# Editing a minibinder against the PksJ carrier domain

The target, a carrier domain of the Bacillus subtilis polyketide synthase PksJ: GLLSETQSWLIDLFTEELRIDREDFEIDGLFQDYGVDSIILAQVLQRINRKLEAALDPSILYEYPTIQRFADWLIGSY

The starting binder, 73 residues long: SSLEELIELLEQLHELSEEMQPLQRFLHDNEAEAETDGEVGEAVAEARAEMRELVDKHREVWNQAEDWVEANQ

Modelled complex:
């Protein structure tokens, strides 16, 4: 469904930028626990903004700091 | 607008991210228990309020940094 597709897409974005296997990235894990820093957040968000034609800033990912929370918010907002 | 101004903004963003890390950890670890324990529920509500303020401030500082970049293109 839409939720699982959104989660899968986000996992791909984060794991590609972090250079880790997608199996190692848990949907309920805090981004901060995977070594996500402001540079990686900006890089991931640039790709998200391009795909969604949006203007989200990196602060949103501190508000929704897991794949599960961020995907839920995105679906509810878009 | 000077480079010193941008450096101060970036330092603020770093400090805000450092402040948010323990709150994110606390919220992550305690949100389920908050549903059934009133004292944990109150502590989680306080942490969420603090987190909201820090996120709002981070967004404000981020927007100022973007304005600086645009003004200095």

Two binder helices lay across a largely helical site around the target's Tyr62. The first faced target Leu30, Gln32, Asp33 and Arg69, while the second ran past target Asp57, Pro58, Ser59 and Glu63. All structures and outcomes here were computed rather than measured, so every effect on binding is a prediction.

Each step edited the parent, meaning the best binder up to that point.

## Step 1: His28Val/Trp62Tyr

His28, in the first helix, hydrogen-bonded to the target's Asp28 backbone and touched Leu30; Trp62, in the second, rested on target Asp57 and Pro58. The modelled interface deteriorated, and the pair was dropped. Valine lost the hydrogen bond, while tyrosine met the same partners with a smaller ring. This step alone could not apportion the blame.

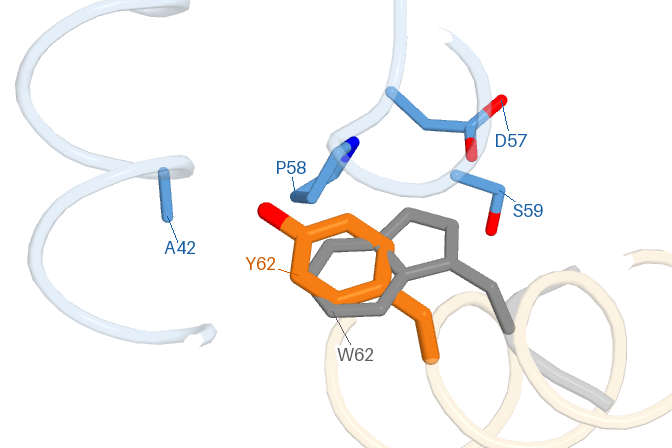
Trp62Tyr near target Asp57 and Pro58, with the old side chain gray, the new one orange and target residues blue. Here and below, any dashes link polar atoms that lie close in one sampled model; the text goes by what most predictions agree on, which may be fewer bonds.

## Step 2: Ser17Ala/Gln21Arg

In the first helix, Ser17 touched target Tyr62, and Gln21 lay against target Gln32, hydrogen-bonding through its own backbone. Together the edits improved the modelled interface, and this design became the parent. Both positions kept their contacts, which leaves the gain unexplained and credits neither edit alone.

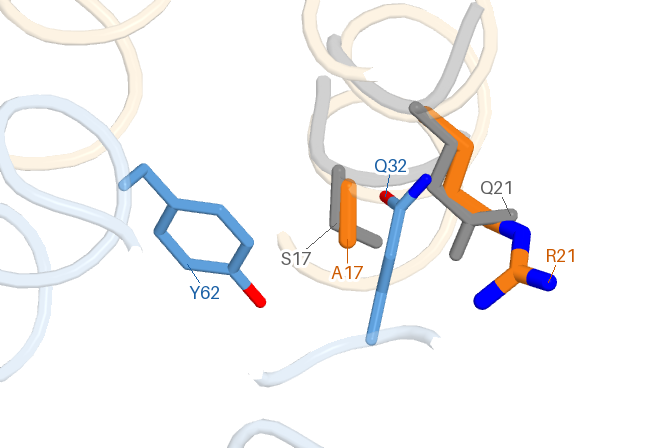
Ser17Ala/Gln21Arg beside target Gln32 and Tyr62.

## Step 3: His58Phe

His58, in the second helix, hydrogen-bonded to target Ser59 and leaned on it and Tyr62. The modelled interface held steady, so the parent stayed. Phenylalanine gave up the hydrogen bond but reached target Pro58, perhaps an even trade of polar for nonpolar contact.

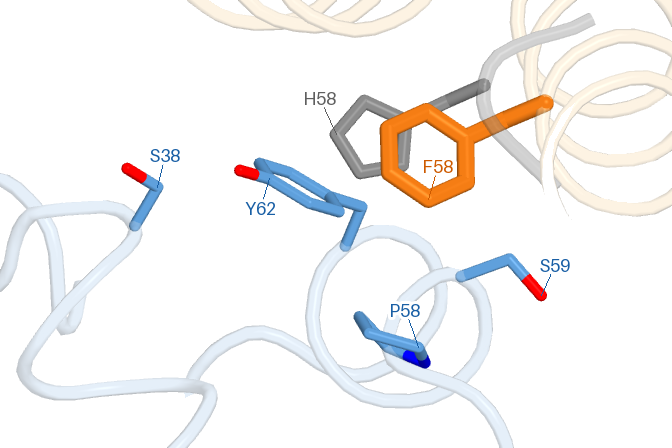
His58Phe among target Ser38, Pro58, Ser59 and Tyr62.

## Step 4: Leu13Ile

Leu13, in the first helix, had no stable contact with the target. Little changed in the modelled interface, and the edit was not kept. Isoleucine only grazed target Ser38, probably too lightly to matter.

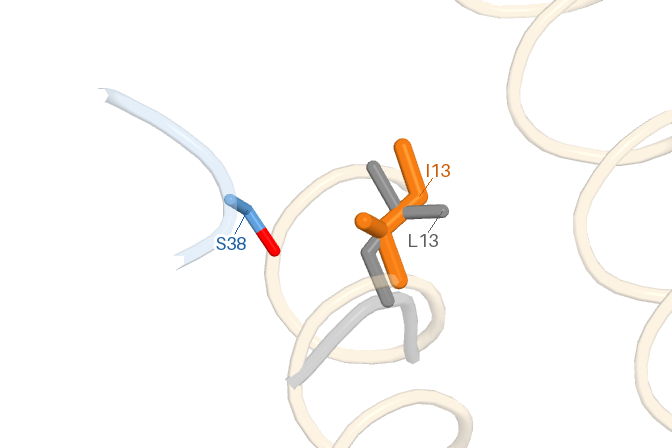
Leu13Ile near target Ser38.

## Step 5: Arg21His

The binder's Arg21 lay against target Gln32 and hydrogen-bonded to it through its backbone. The edit left the modelled interface about the same, and arginine stayed. Histidine preserved these contacts, plausibly because a backbone bond does not require a particular side chain.

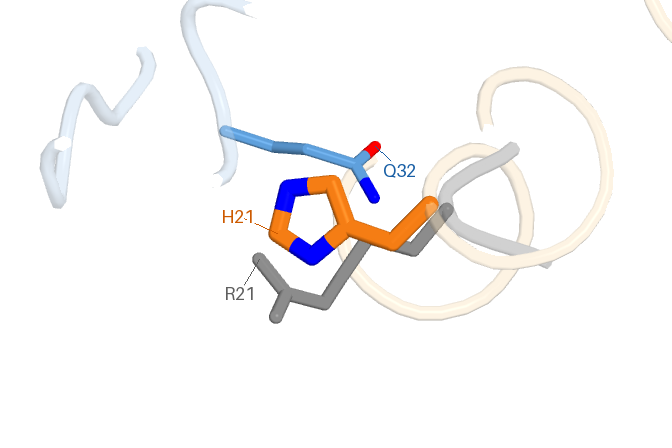
Arg21His beside target Gln32.

## Step 6: Gln24Lys

From the first helix, Gln24 touched target Gln32 and Pro65 and hydrogen-bonded to the backbone of target Tyr62. The modelled interface deteriorated sharply. Lysine kept the packing and bonded to Gln32, but lost the link to Tyr62. A neutral amide probably suits this spot better than a longer, charged side chain that is costly to strip of water.

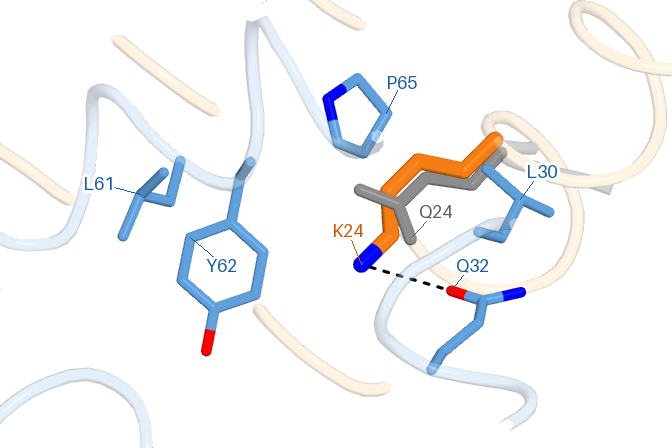
Gln24Lys among target Gln32, Tyr62 and Pro65.

## Step 7: Glu42Ala

Glu42, in the second helix, had no lasting partner on the target. With alanine, the modelled interface was essentially unchanged, and the parent was retained. The new residue found no partner either, as expected for a position outside the site.

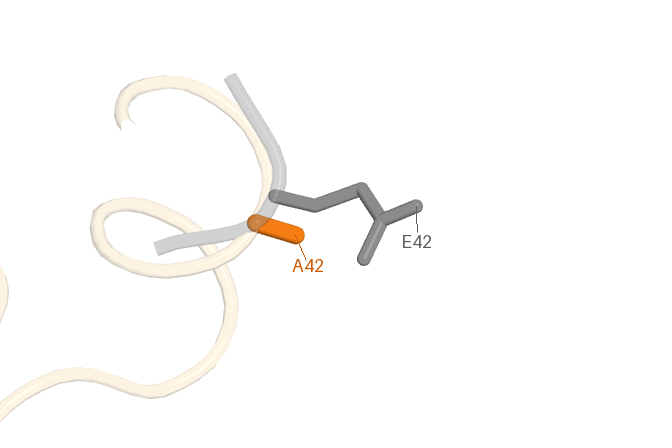
Glu42Ala, with no target residue close enough to draw.

## Step 8: Trp62Pro

In this parent, Trp62 rested on the target's Ala42 and Pro58. Proline made the modelled interface deteriorate. It merely brushed target Asp57, while binder Val55 lost packing and binder His58 lost its bond to target Ser59. Proline removes the broad ring and cannot donate a helical backbone hydrogen bond, so it may also have unsettled its neighbours.

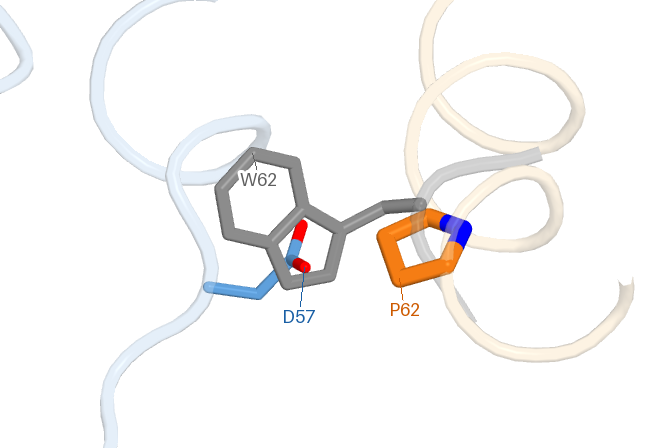
Trp62Pro near target Asp57, with the old binder laid onto the new pose.

## Step 9: Ala17Tyr

The binder's Ala17 sat against target Tyr62. After the edit, the modelled interface deteriorated. Tyrosine kept that contact and added a hydrogen bond to the target's Val36 backbone, but binder Val55, His58 and Arg59 each lost an interaction. Its bulk may have shifted the second helix's fit, costing more than the new bond returned.

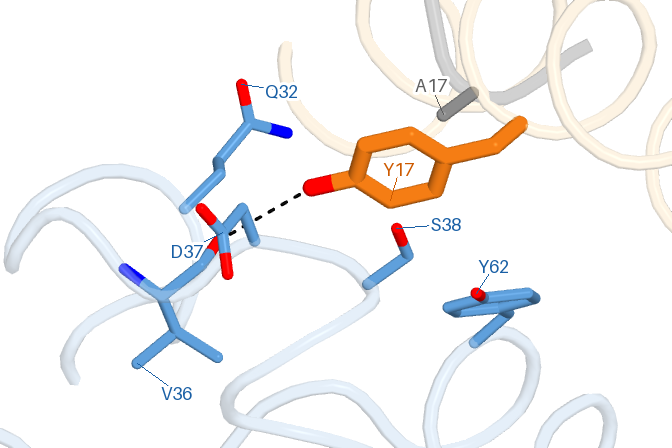
Ala17Tyr near target Gln32, Val36 and Tyr62.

## Step 10: His28Val

The binder's His28 still hydrogen-bonded to the target's Asp28 backbone and touched Leu30. The modelled interface improved greatly, making this design the parent.

Valine settled against target Arg69, and contacts changed along the first helix. Binder Arg21 gained a salt bridge to target Asp33, binder Gln24 reached target Leu30, and the backbone bond to target Gln32 passed from Arg21 to binder Ala17. The smaller residue probably let the helix seat more favorably. In step 1, alongside Trp62Tyr and without Arg21, valine had not brought this rearrangement.

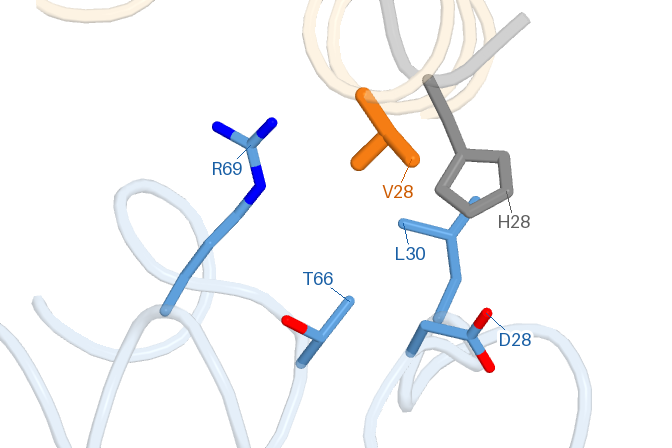
His28Val among target Asp28, Leu30, Thr66 and Arg69.

## Step 11: Trp62Tyr

The binder's Trp62 now covered target Ser38, Ile39, Ala42 and Pro58. With tyrosine in its place, the modelled interface deteriorated. The smaller ring held Ala42 and Pro58 but no longer reached Ser38 or Ile39, suggesting that this mostly nonpolar patch rewards the full breadth of an indole.

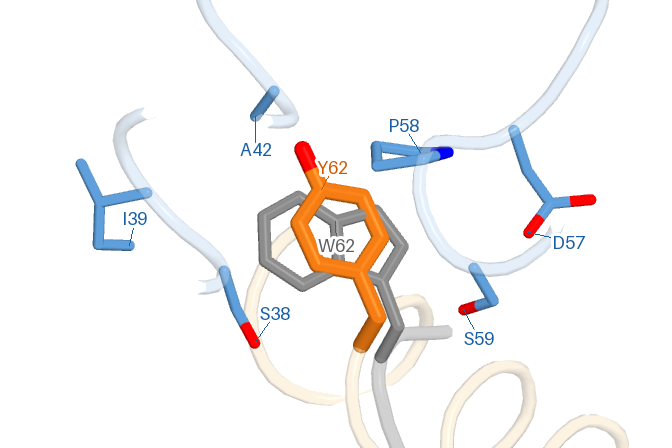
Trp62Tyr beside target Ser38, Ile39, Ala42 and Pro58.

## Step 12: His58Phe

By now the binder's His58 hydrogen-bonded to target Ser38 as well as Ser59, while still leaning on target Tyr62. The modelled interface deteriorated severely. Phenylalanine again reached target Pro58, but its ring could bond to neither serine, and binder Trp62 lost touch with target Ser38 and Ile39. An edit tolerated in step 3 had become costly, probably because histidine was doing more in this parent.

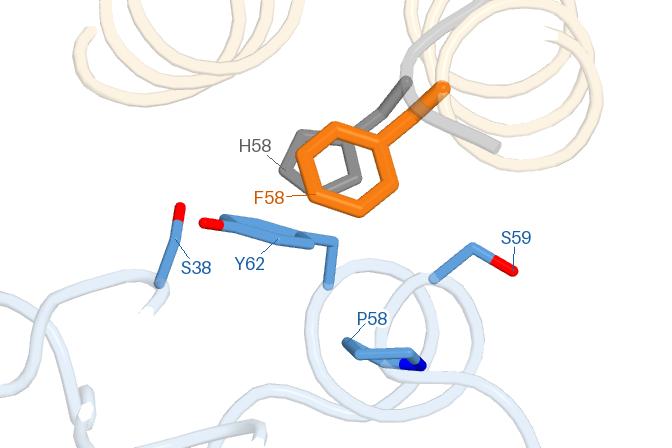
His58Phe beside target Ser38, Pro58, Ser59 and Tyr62.

## Step 13: Glu31Arg/Arg52Lys

Glu31, in the first helix, formed a salt bridge with target Arg69, as Arg52, in the second, did with target Glu63. A large deterioration of the modelled interface followed. Binder Arg31 put positive charge beside Arg69, the shorter Lys52 had no stable partner, and binder Arg21 lost its bridge to target Asp33. Repulsion and lost charge pairing probably both contributed, though the edits were not tested separately.

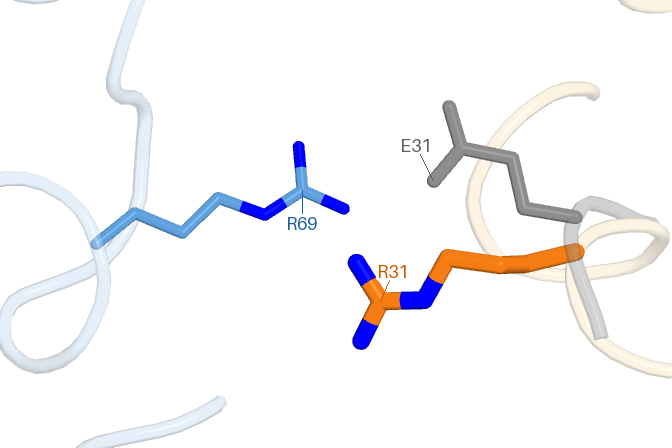
Glu31Arg near target Arg69, with the old binder laid onto the new pose.

## Step 14: Arg25Lys/Trp62Phe

Arg25, in the first helix, touched target Leu30 and paired with Asp33, while binder Trp62 spanned target Ser38, Ile39, Ala42 and Pro58. The modelled interface deteriorated. Lysine lost the salt bridge and only skimmed Leu30, and phenylalanine fell short of Ser38 and Ile39. Both edits preserved chemical class but sacrificed reach, and either could have been responsible.

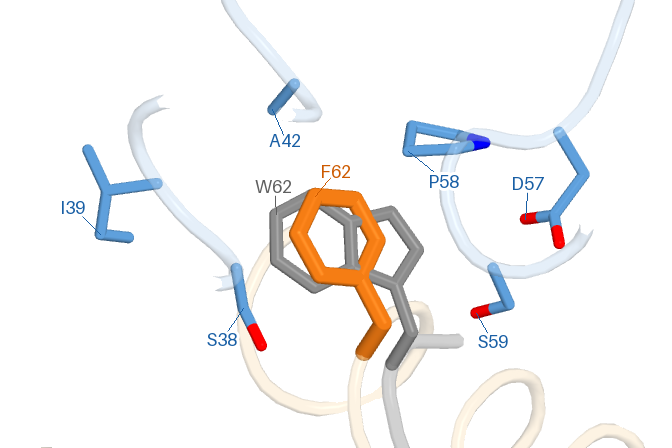
Trp62Phe beside target Ser38, Ile39, Ala42 and Pro58.

## Step 15: Glu18Leu/Gln24Trp

Glu18, in the first helix, only brushed target Gln32. Binder Gln24 nestled against target Leu30 and Pro65, hydrogen-bonding to Gln32 and the Tyr62 backbone. The modelled interface deteriorated drastically, and the binder could not be placed reliably enough to read new contacts. Crowding by tryptophan at the closely fitted position 24 is a plausible cause, but Glu18Leu cannot be excluded.

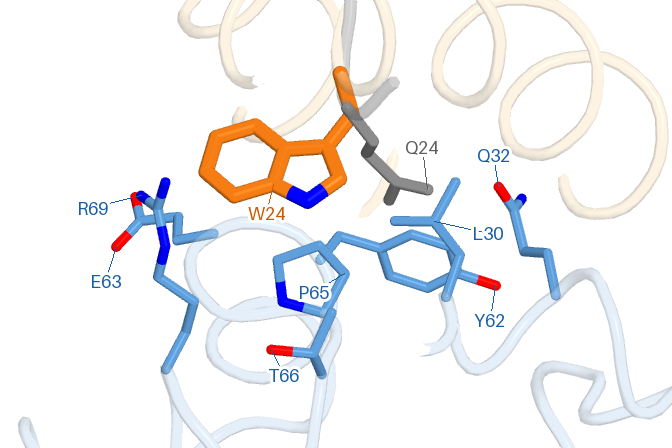
Gln24Trp with target Leu30, Gln32, Tyr62 and Pro65.

## Step 16: Met51Leu

Met51, in the second helix, made only glancing contact with target Tyr62 and Glu63. Leucine improved the modelled interface and was carried into the new parent. It touched the same residues just as lightly, so the contacts do not explain the gain. Its lower flexibility may have helped.

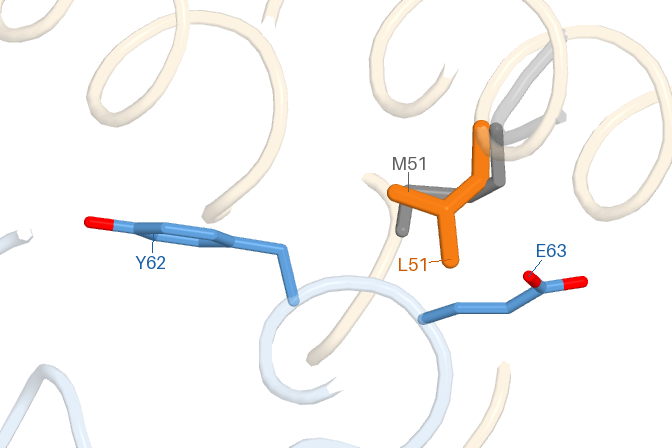
Met51Leu near target Tyr62 and Glu63.

## Step 17: Val28Trp

The binder's Val28 rested on target Arg69. With tryptophan there, the modelled interface deteriorated steeply. Like the original histidine, it bonded to the target's Asp28 backbone and touched Leu30, and the contacts gained in step 10 disappeared. This supports the idea that a ring here holds the first helix in a poorer position, despite the hydrogen bond it offers.

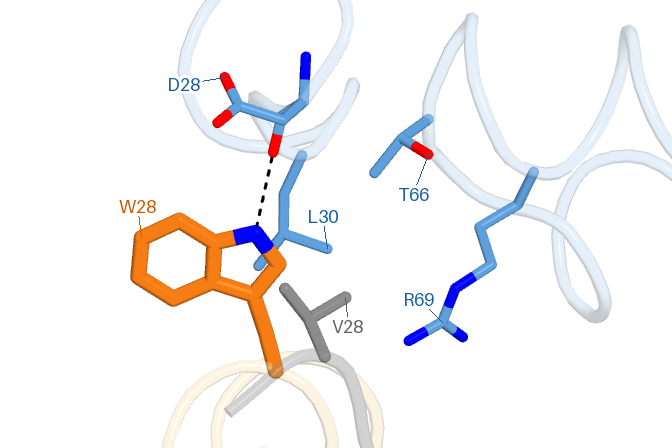
Val28Trp among target Asp28, Leu30, Thr66 and Arg69.

## Step 18: Arg21Asn

The binder's Arg21 lay along target Gln32, hydrogen-bonded to that residue's backbone and formed a salt bridge with target Asp33. The edit caused the modelled interface to deteriorate greatly. Short, neutral asparagine stayed against Gln32 but lost the bridge. Binder Ala17 also lost its bond to Gln32, and binder Val28 left target Arg69. Arginine's length and charge probably mattered more now than in step 5, when histidine had no salt bridge to replace.

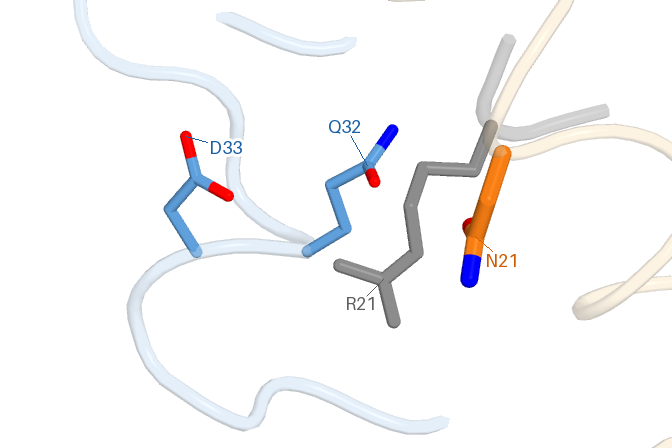
Arg21Asn beside target Gln32 and Asp33.

## What this target wants from a binder

The best design came from step 16 and carried Ser17Ala/Gln21Arg/His28Val/Met51Leu. Its modelled interface was confidently predicted and greatly improved over the start.

Its sequence: SSLEELIELLEQLHELAEEMRPLQRFLVDNEAEAETDGEVGEAVAEARAELRELVDKHREVWNQAEDWVEANQ

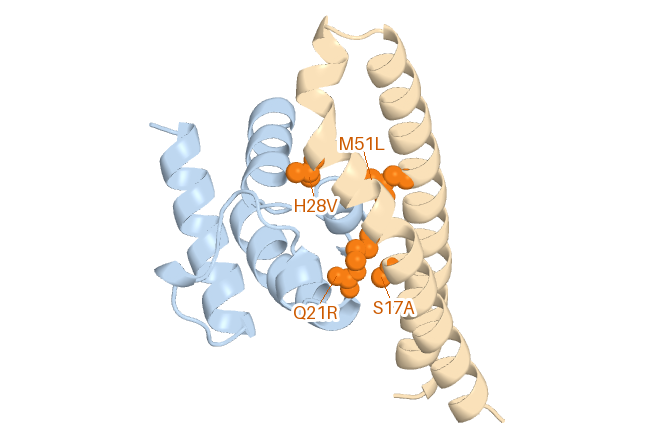
The whole final complex, with the target pale blue, the binder pale orange and the side chains that differ from the start as orange spheres.

On the binder's first helix, the predictions favor arginines at 21 and 25 to reach target Asp33, and glutamate at 31 opposite target Arg69. They favor glutamine at 24, bonding to target Gln32 and the Tyr62 backbone, and compact residues on either side of it: alanine at 17 and valine at 28.

On the second helix, they favor histidine at 58 to bond with target Ser38 and Ser59, and tryptophan at 62 to span the patch around target Ile39, Ala42 and Pro58. Leucine was preferred to methionine at 51. Binder Arg52 and Arg59 paired with target Glu63 and Asp57 respectively, and binder Met20 and Val55 met target Tyr62, although none of these was edited alone.

The predictions argue against bulky rings at binder positions 17 and 28, even when they add a hydrogen bond, and against lysine at 24, phenylalanine at 58 in the final setting, and smaller rings or proline at 62. Less certainly, because the edits came in pairs, they also discourage tryptophan at 24, positive charge at 31, and shortening the salt-bridging arginines to lysine.